# Design review: a minibinder against a Mesotoga G39P domain protein

The target was the replicative helicase inhibitor G39P N-terminal domain-containing protein from Mesotoga.

Target sequence: MDRNTFAEGLAVLMMAFPGFTLDRPAAELWYKMLSDISDTAFSAAVHRLVMTTHRAPTIAAIRKAALDETKNSLSAEDAWQIVIEDVHKYGIYDEQFYDDPRLENAKRTIGWQELCDMTGESRRVVRAQFIRAYESYDFKEDDKALNGKKEEVNNELLSKLFGGVLPGERAAEGAVER

Starting binder sequence: MSEPLTLEDVARRFAEKRGTDPETALEQLRADRRAYRENGDPRRLVRTAEFVADDEDEYWDAFYALPSDD

This is the structural model for those sequences.
């Protein structure tokens, strides 16, 4: 993580949580303990913690939130690999459902059947469509509608097919632009 | 061990490095502090700290001086 990215996040935390501050030795320690985290993951973690917690976070809380943001901010390439491996493994009759709303929306935009029916030639086009849908996902605008629709569809479908085991649900903010 | 910098100290360093008037620099840094306090946008303050600092100690000295008035 770039020092400037850490300093920006620290300034946000000190503004967002009254009475929270780090003296200079503490700020240097926190930077060293968090320096292995990417700029994008750290900025997203800070933003999420400001929006979701009542108290200033510890180093451990920031690390956990940043790891969660890294996990949920899979590259479009990695997301595609997950889907094509599942398509190969499970096939047309065993559609997989994802807790990640970005991944689930990209899958839904293409359709499970089309993903299963890809040819060698169509795969490149379908992959490009998947990546576009994955990268263009608007968490803020789709969050209310997607959560309601996803929850209703997933609960009903999964209850019928799998005896009521439901995937977890995750709300996530996108990366903060520099 | 160095003394904590003031906003005026940072403005003087900024003006010296940029080749501008110290009072104009001070007014700009005060505006940047207002942006941080009113809009939660620390980016200009952090860029200023990076610009004025020659090492990490000066960076953090400047960083704590810029938002601290009040």
């Amino acid at each position: 993580m770039d020092r400037n990215t850490f300093a920006e996040g620290l300034a946000v935390l000190m503004m967002a949580f009254p009475g929270f501050t780090l003296d200079r030795p503490a700020a240097e320690l926190w930077y060293k303990m968090l320096s292995d985290i990417s700029d994008t993951a750290f900025s997203a973690a800070v933003h999420r913690l400001v929006m979701t917690t009542h108290r200033a976070p510890t180093i451990a809380a920031i690390r956990k939130a940043a790891l969660d943001e890294t996990k949920n901010s899979l590259s479009a390439e990695d997301a595609w690999q997950i889907v094509i491996e599942d398509v190969h493994k499970y096939g047309i009759y065993d559609e997989q459902f994802y807790d990640d709303p970005r991944l689930e929306n990209a899958k839904r935009t293409i359709g499970w059947q089309e993903l299963c029916d890809m040819t060698g030639e169509s795969r490149r086009v379908v992959r490009a469509q998947f990546i576009r849908a994955y990268e263009s996902y608007d968490f803020k605008e789709d969050d209310k509608a997607l959560n309601g629709k996803k929850e209703e569809v997933n609960n009903e479908l999964l209850s019928k097919l799998f005896g009521g085991v439901l995937p977890g649900e995750r709300a996530a903010e996108g990366a903060v632009e520099r | 061990m160095s003394e904590p910098l003031t906003l005026e100290d940072v403005a003087r360093r900024f003006a010296e490095k940029r080749g501008t008037d110290p009072e104009t620099a001070l007014e700009q840094l005060r505006a940047d502090r207002r942006a941080y306090r009113e809009n939660g946008d620390p980016r200009r303050l952090v860029r200023t700290a990076e610009f004025v600092a020659d090492d990490e100690d000066e960076y953090w000295d400047a960083f704590y001086a810029l938002p601290s008035d009040d």

All structures and binding effects described here are computed predictions, not measurements.

## 1. Variant Y36V

Y36, in the binder's second helix, lay against target A11 and M15 and hydrogen-bonded to the A11 backbone. The Y36V form was predicted to grip the target less tightly, so the starting design remained the current lead.

V36 reached only target M15, while binder E56 gained a packing contact with target R3. Valine is short and has no hydroxyl, and losing both the bond and the contact with A11 probably explained the decline.

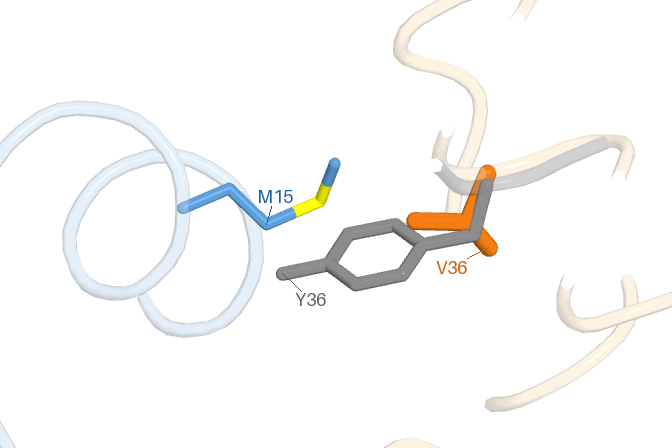
Y36V near target M15, with the old binder laid onto the new pose, the old side chain in gray, the new one in orange and the target in blue. Dashes in these pictures mark polar contacts in a single prediction; the description keeps to bonds found in a majority of the models.

## 2. Variant W60N

W60, in the binder's fourth helix, touched target R3, F6, A7, R24 and E28. Introducing W60N gave far looser predicted binding than the current lead, and the replacement was dropped.

The variant could not be placed reliably on the target. A small polar amide probably could not stand in for the broad indole ring, which had spanned the target's surface from R3 across to E28.

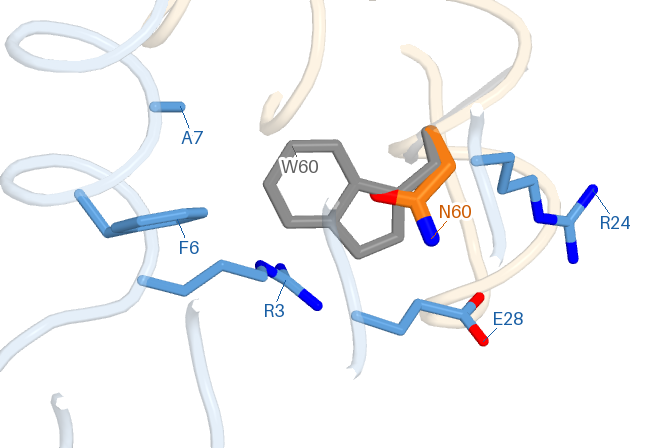
W60N laid onto the earlier design's pose, with target R3, F6, A7, R24 and E28.

## 3. Variant P42K

P42, in the binder's third helix, nestled against target E8, A11 and V12. The predictions suggested that P42K would make the binder far less potent at binding than the current lead, and it was not kept.

No dependable bound arrangement emerged. Although lysine could in principle pair with target E8, its long, charged side chain may have fitted poorly beside nonpolar A11 and V12. Proline's rigid backbone may also have mattered.

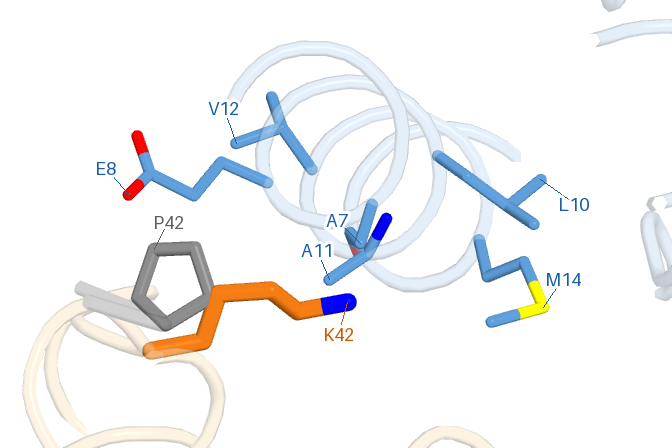
P42K laid onto the earlier design's pose, with target A7, E8, L10, A11, V12 and M14.

## 4. Variant E56N

Binder E56, in the fourth helix, formed a salt bridge with target R3. Model output for E56N showed severely impaired binding, and the current lead stood.

The variant's position on the target was uncertain. Asparagine is shorter than glutamate and uncharged, so loss of the pairing with R3 was the likely cause.

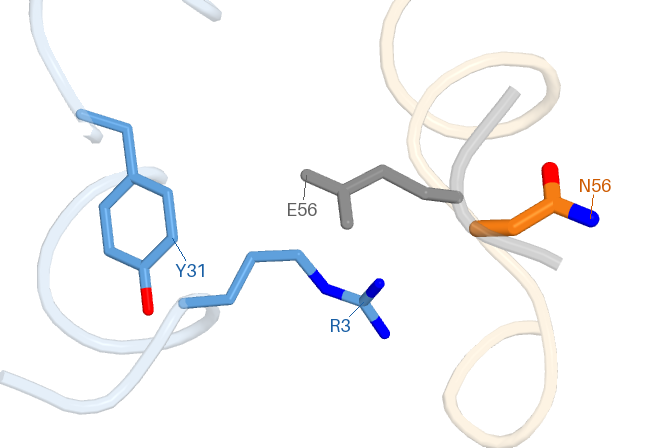
E56N laid onto the earlier design's pose, with target R3 and Y31.

## 5. Variant Y64F

Binder Y64, in the fourth helix, touched target L22, D23 and R24 and hydrogen-bonded to the L22 backbone. Variant Y64F behaved as an improved binder in the predictions and became the current lead.

F64 gave up the hydrogen bond and the R24 contact, kept L22 and D23, and reached target L10, M14 and A27. Binder E56 also gained contact with target E28, and binder W60 with target A27. Without its hydroxyl, the ring apparently settled into a more hydrophobic spot, which outweighed the lost bond.

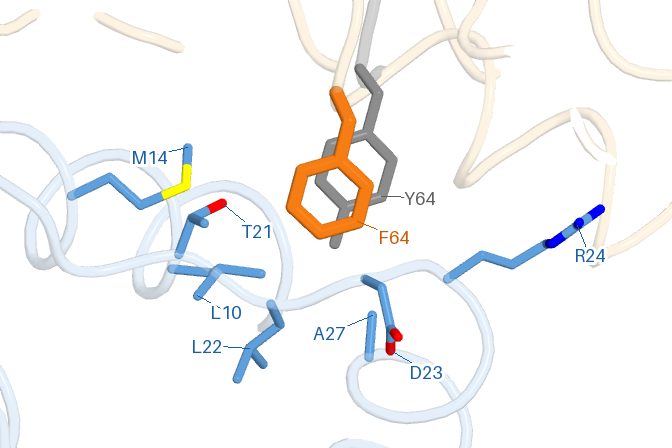
Y64F among target L10, M14, T21, L22, D23, R24 and A27.

## 6. Variant A31E

Binder A31, in the second helix, made no lasting contact with the target. With A31E, the modelled binder ended up binding about as well as the current lead, which still carried Y64F alone.

E31 found no steady partner either. The position probably lay too far from the interface for the added charge to matter.

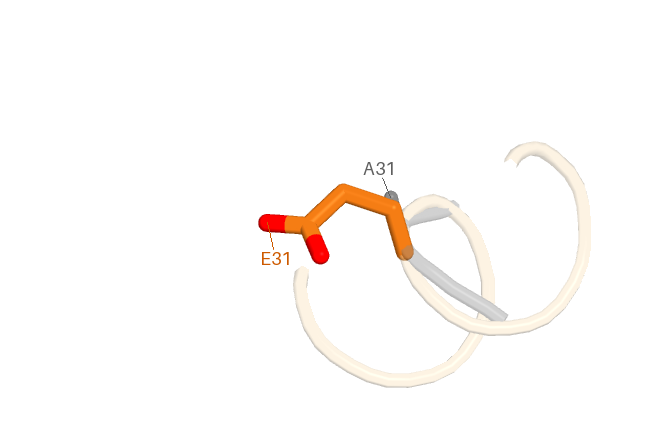
A31E, with the old binder laid onto the new pose and no target residue close enough to draw.

## 7. Variant D41N

D41 sat in a binder loop and did not consistently touch the target. The D41N form was predicted to grip just as tightly as the current lead and was not carried forward.

N41 likewise stayed clear of the target, suggesting that this charge contributed little despite being next to binder P42.

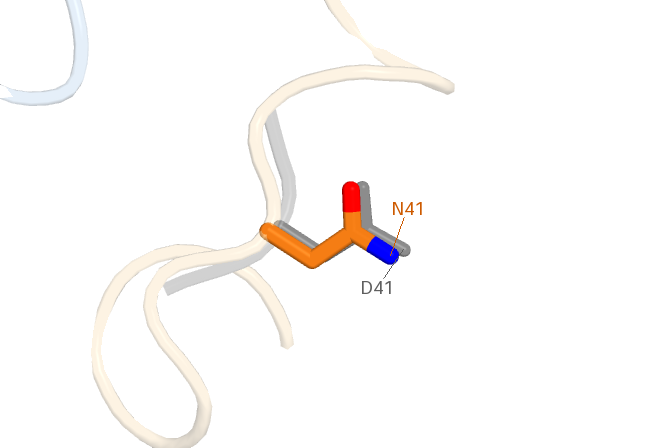
D41N, with no target residue close enough to draw.

## 8. Variant E50L

Binder E50, in the third helix, hydrogen-bonded to target N4. Introducing E50L led to much looser computed binding, so the current lead was retained.

The modelling settled on no trustworthy complex. Leucine's side chain cannot form hydrogen bonds, and it probably deprived the N4 amide of an important polar partner.

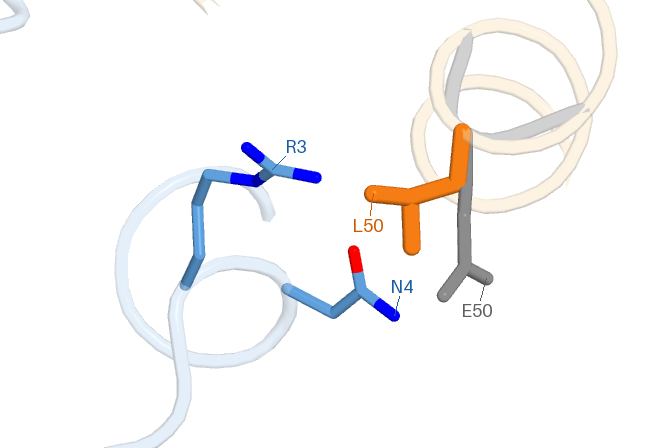
E50L laid onto the earlier design's pose, with target R3 and N4.

## 9. Variant P67M

Binder P67, in the fourth helix, only grazed target M14. P67M was predicted to render the binder more potent at binding, and the current lead became Y64F/P67M.

M67 rested against target A11, while binder F64 lost its contact with target L10. A flexible, nonpolar side chain probably suited the hydrophobic surface around A11. Removing proline may also have eased strain in the helix.

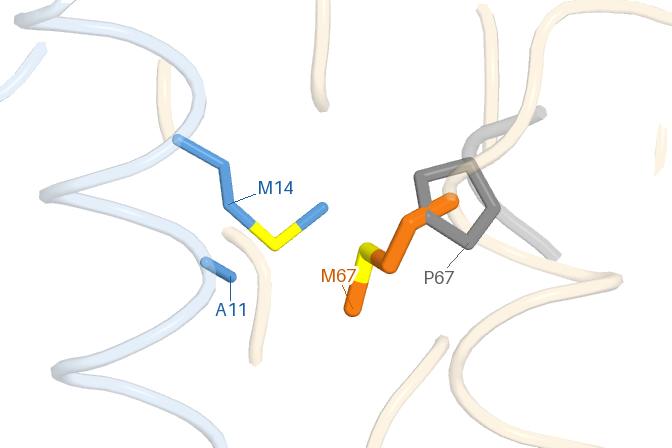
P67M near target A11 and M14, with the old binder laid onto the new pose.

## 10. Variant N39E

Binder N39, in the second helix, had no stable partner on the target. Model output for N39E showed unaltered binding, and the current lead stayed as it was.

E39 formed no persistent contact either, so the new charge presumably faced mostly solvent.

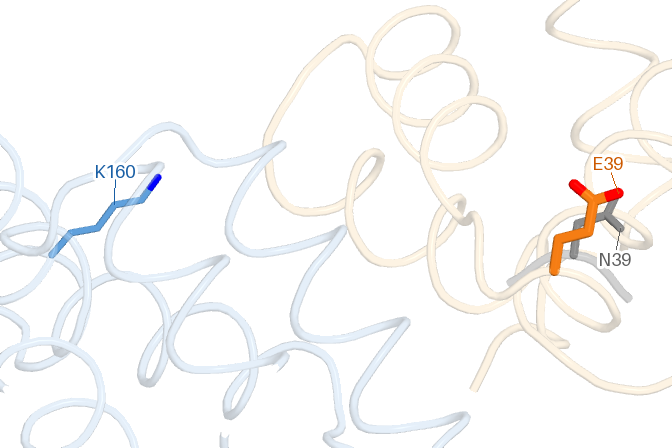
N39E with target K160.

## 11. Variant Y59W

Binder Y59, in the fourth helix, leaned on target R3 and A7 and hydrogen-bonded to target N4. Variant Y59W behaved as a badly compromised binder in the predictions and did not displace the current lead.

W59 kept the same contacts, but the binder shifted on the target. Binder W60 lost target R3 and A7, and binder F63 lost target A11. In exchange, W60 met target Y31, binder F64 met target R24, and binder D57 gained a backbone hydrogen bond with R24. The bulkier ring probably pushed the helix out of a better fit, even though its own interactions looked intact.

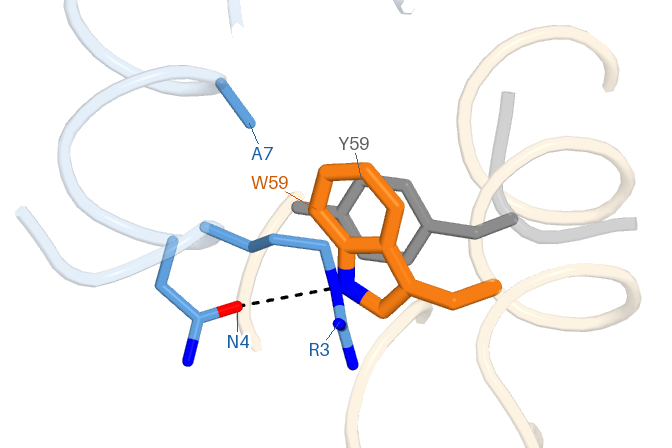
Y59W with target R3, N4 and A7.

## 12. Variant F64Y

In the current lead, binder F64 touched target M14, L22, D23 and A27. With F64Y, the binder ended up binding worse in the model, so phenylalanine stayed.

Y64 regained its hydrogen bond to the target L22 backbone and its contact with target R24, but lost the packing that F64 had made. Binder D57 also lost its packing against R24. This echoed variant 5, now with M67 present: the site appeared to reward hydrophobic contact more than this hydrogen bond.

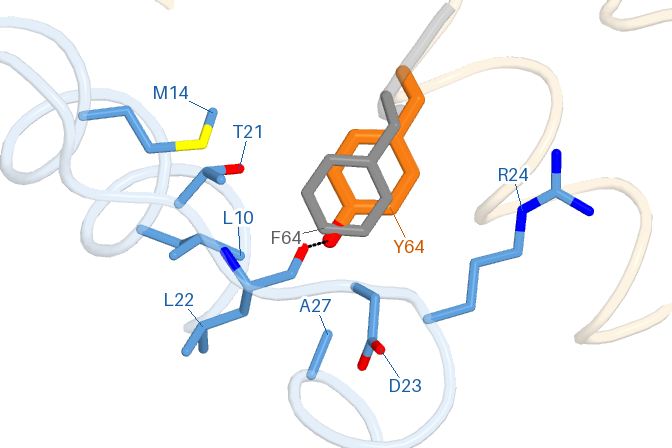
F64Y among target L10, M14, T21, L22, D23, R24 and A27.

## 13. Variant R47D

Binder R47, in the third helix, made no sustained contact with the target. The R47D form was computed to grip just as tightly as the current lead and was not adopted.

D47 came close to target E8, which is also negative. Any repulsion seemed to cost little, perhaps because water screened the charges.

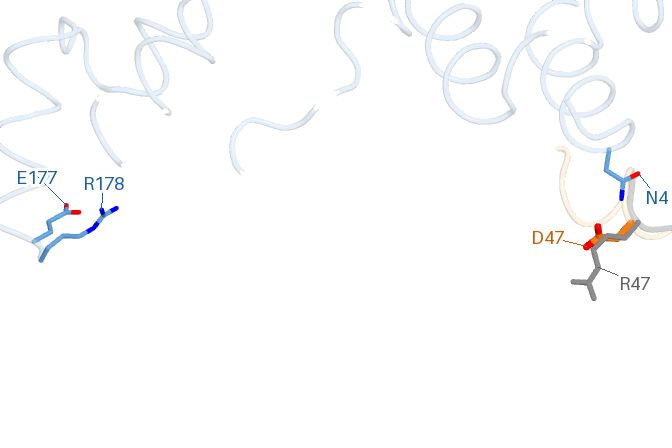
R47D with target N4, E177 and R178.

## 14. Variant M67H

Binder M67 lay against target A11. Introducing M67H produced looser predicted binding, and the current lead kept methionine.

H67 touched A11 as well, so the contacts alone did not explain the difference. The stiffer, more polar imidazole may have matched this nonpolar surface less well.

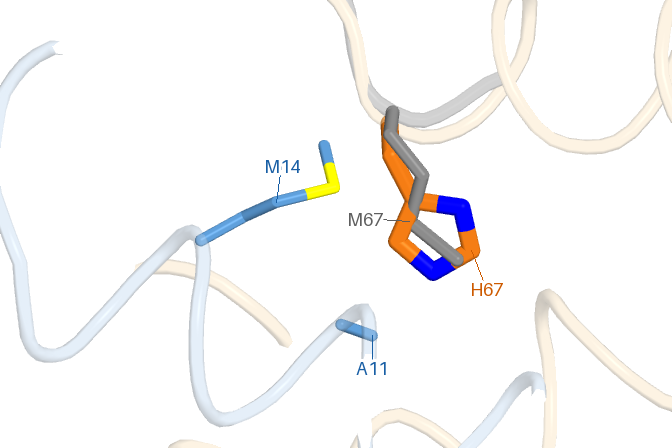
M67H with target A11 and M14.

## 15. Variant Y59D

Binder Y59 contacted target R3 and A7 and shared a hydrogen bond with target N4. Y59D was predicted to leave the binder far less potent at binding than the current lead, and it was discarded.

No reliable placement was found. Aspartate might have attracted R3, but it probably lacked the reach and surface to replace the ring. Together with Y59W, this suggested a site closely matched to tyrosine's size and shape.

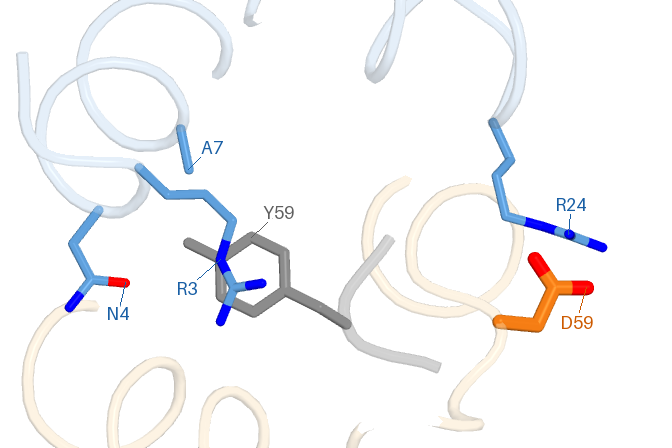
Y59D laid onto the earlier design's pose, with target R3, N4, A7 and R24.

## 16. Variant R43K

Binder R43, in the third helix, rested against target E8. Model output for R43K indicated unchanged binding, and the current lead kept arginine.

K43 formed a salt bridge with E8 in place of the earlier packing. Both side chains are long and positive, and the two interactions were apparently of similar value.

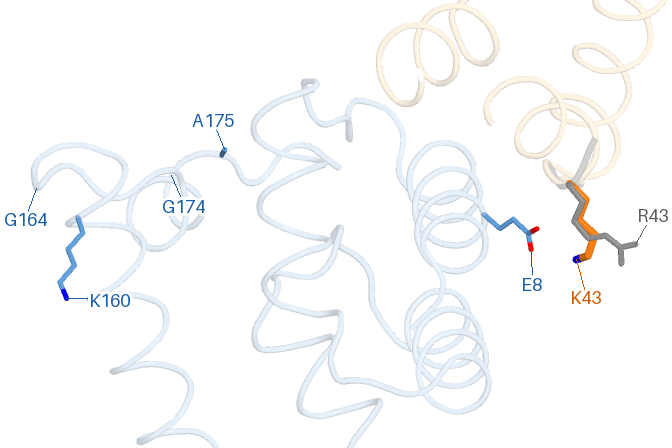
R43K with target E8, K160, G164, G174 and A175.

## 17. Variant D57E

Binder D57, in the fourth helix, lay against target R24 and formed a salt bridge with it, while sitting near the negative charge of target E28. Variant D57E behaved as the equal of the current lead in the predictions and was not carried forward.

E57 kept both interactions with R24 and no longer sat close to E28. The preserved salt bridge probably mattered more than relief of that repulsion.

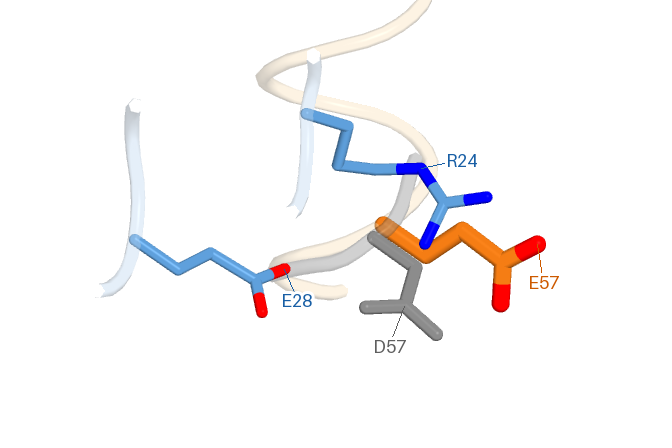
D57E with target R24 and E28.

## The final design and what the target wants

The best design was Y64F/P67M. It was predicted to bind far better than the starting design, and its interface was modelled with confidence.

Final binder sequence: MSEPLTLEDVARRFAEKRGTDPETALEQLRADRRAYRENGDPRRLVRTAEFVADDEDEYWDAFFALMSDD

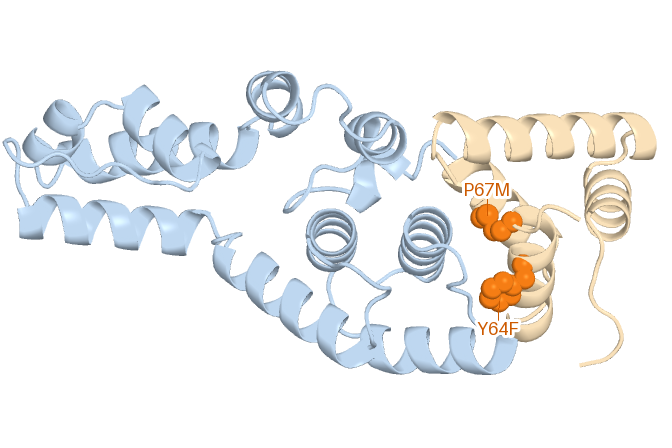
The whole final complex, with the target in pale blue, the binder in pale orange and the Y64F/P67M side chains as orange spheres.

The predictions favored a largely aromatic face on the binder's fourth helix: tyrosine at 59 beside target R3, N4 and A7, tryptophan at 60, phenylalanine at 64 against target M14, L22 and A27, and flexible, nonpolar methionine at 67. Around target A11, they also favored the long, hydrogen-bonding binder Y36 and the compact binder P42. Binder V46 and F63 added nonpolar contacts but were never varied.

Among the polar contacts, the predictions favored glutamate at binder 50 for target N4 and at binder 56 for target R3. Either acidic residue served at binder 57 opposite target R24, which also paired with the untested binder D61. Either arginine or lysine served at binder 43 opposite target E8. The charge changes tried at binder 31, 39, 41 and 47 made little difference.

The predictions argued against shrinking binder Y36, Y59 or W60, enlarging Y59, putting lysine at 42, removing the carboxylate at 50 or 56, and placing more polar side chains at 64 or 67.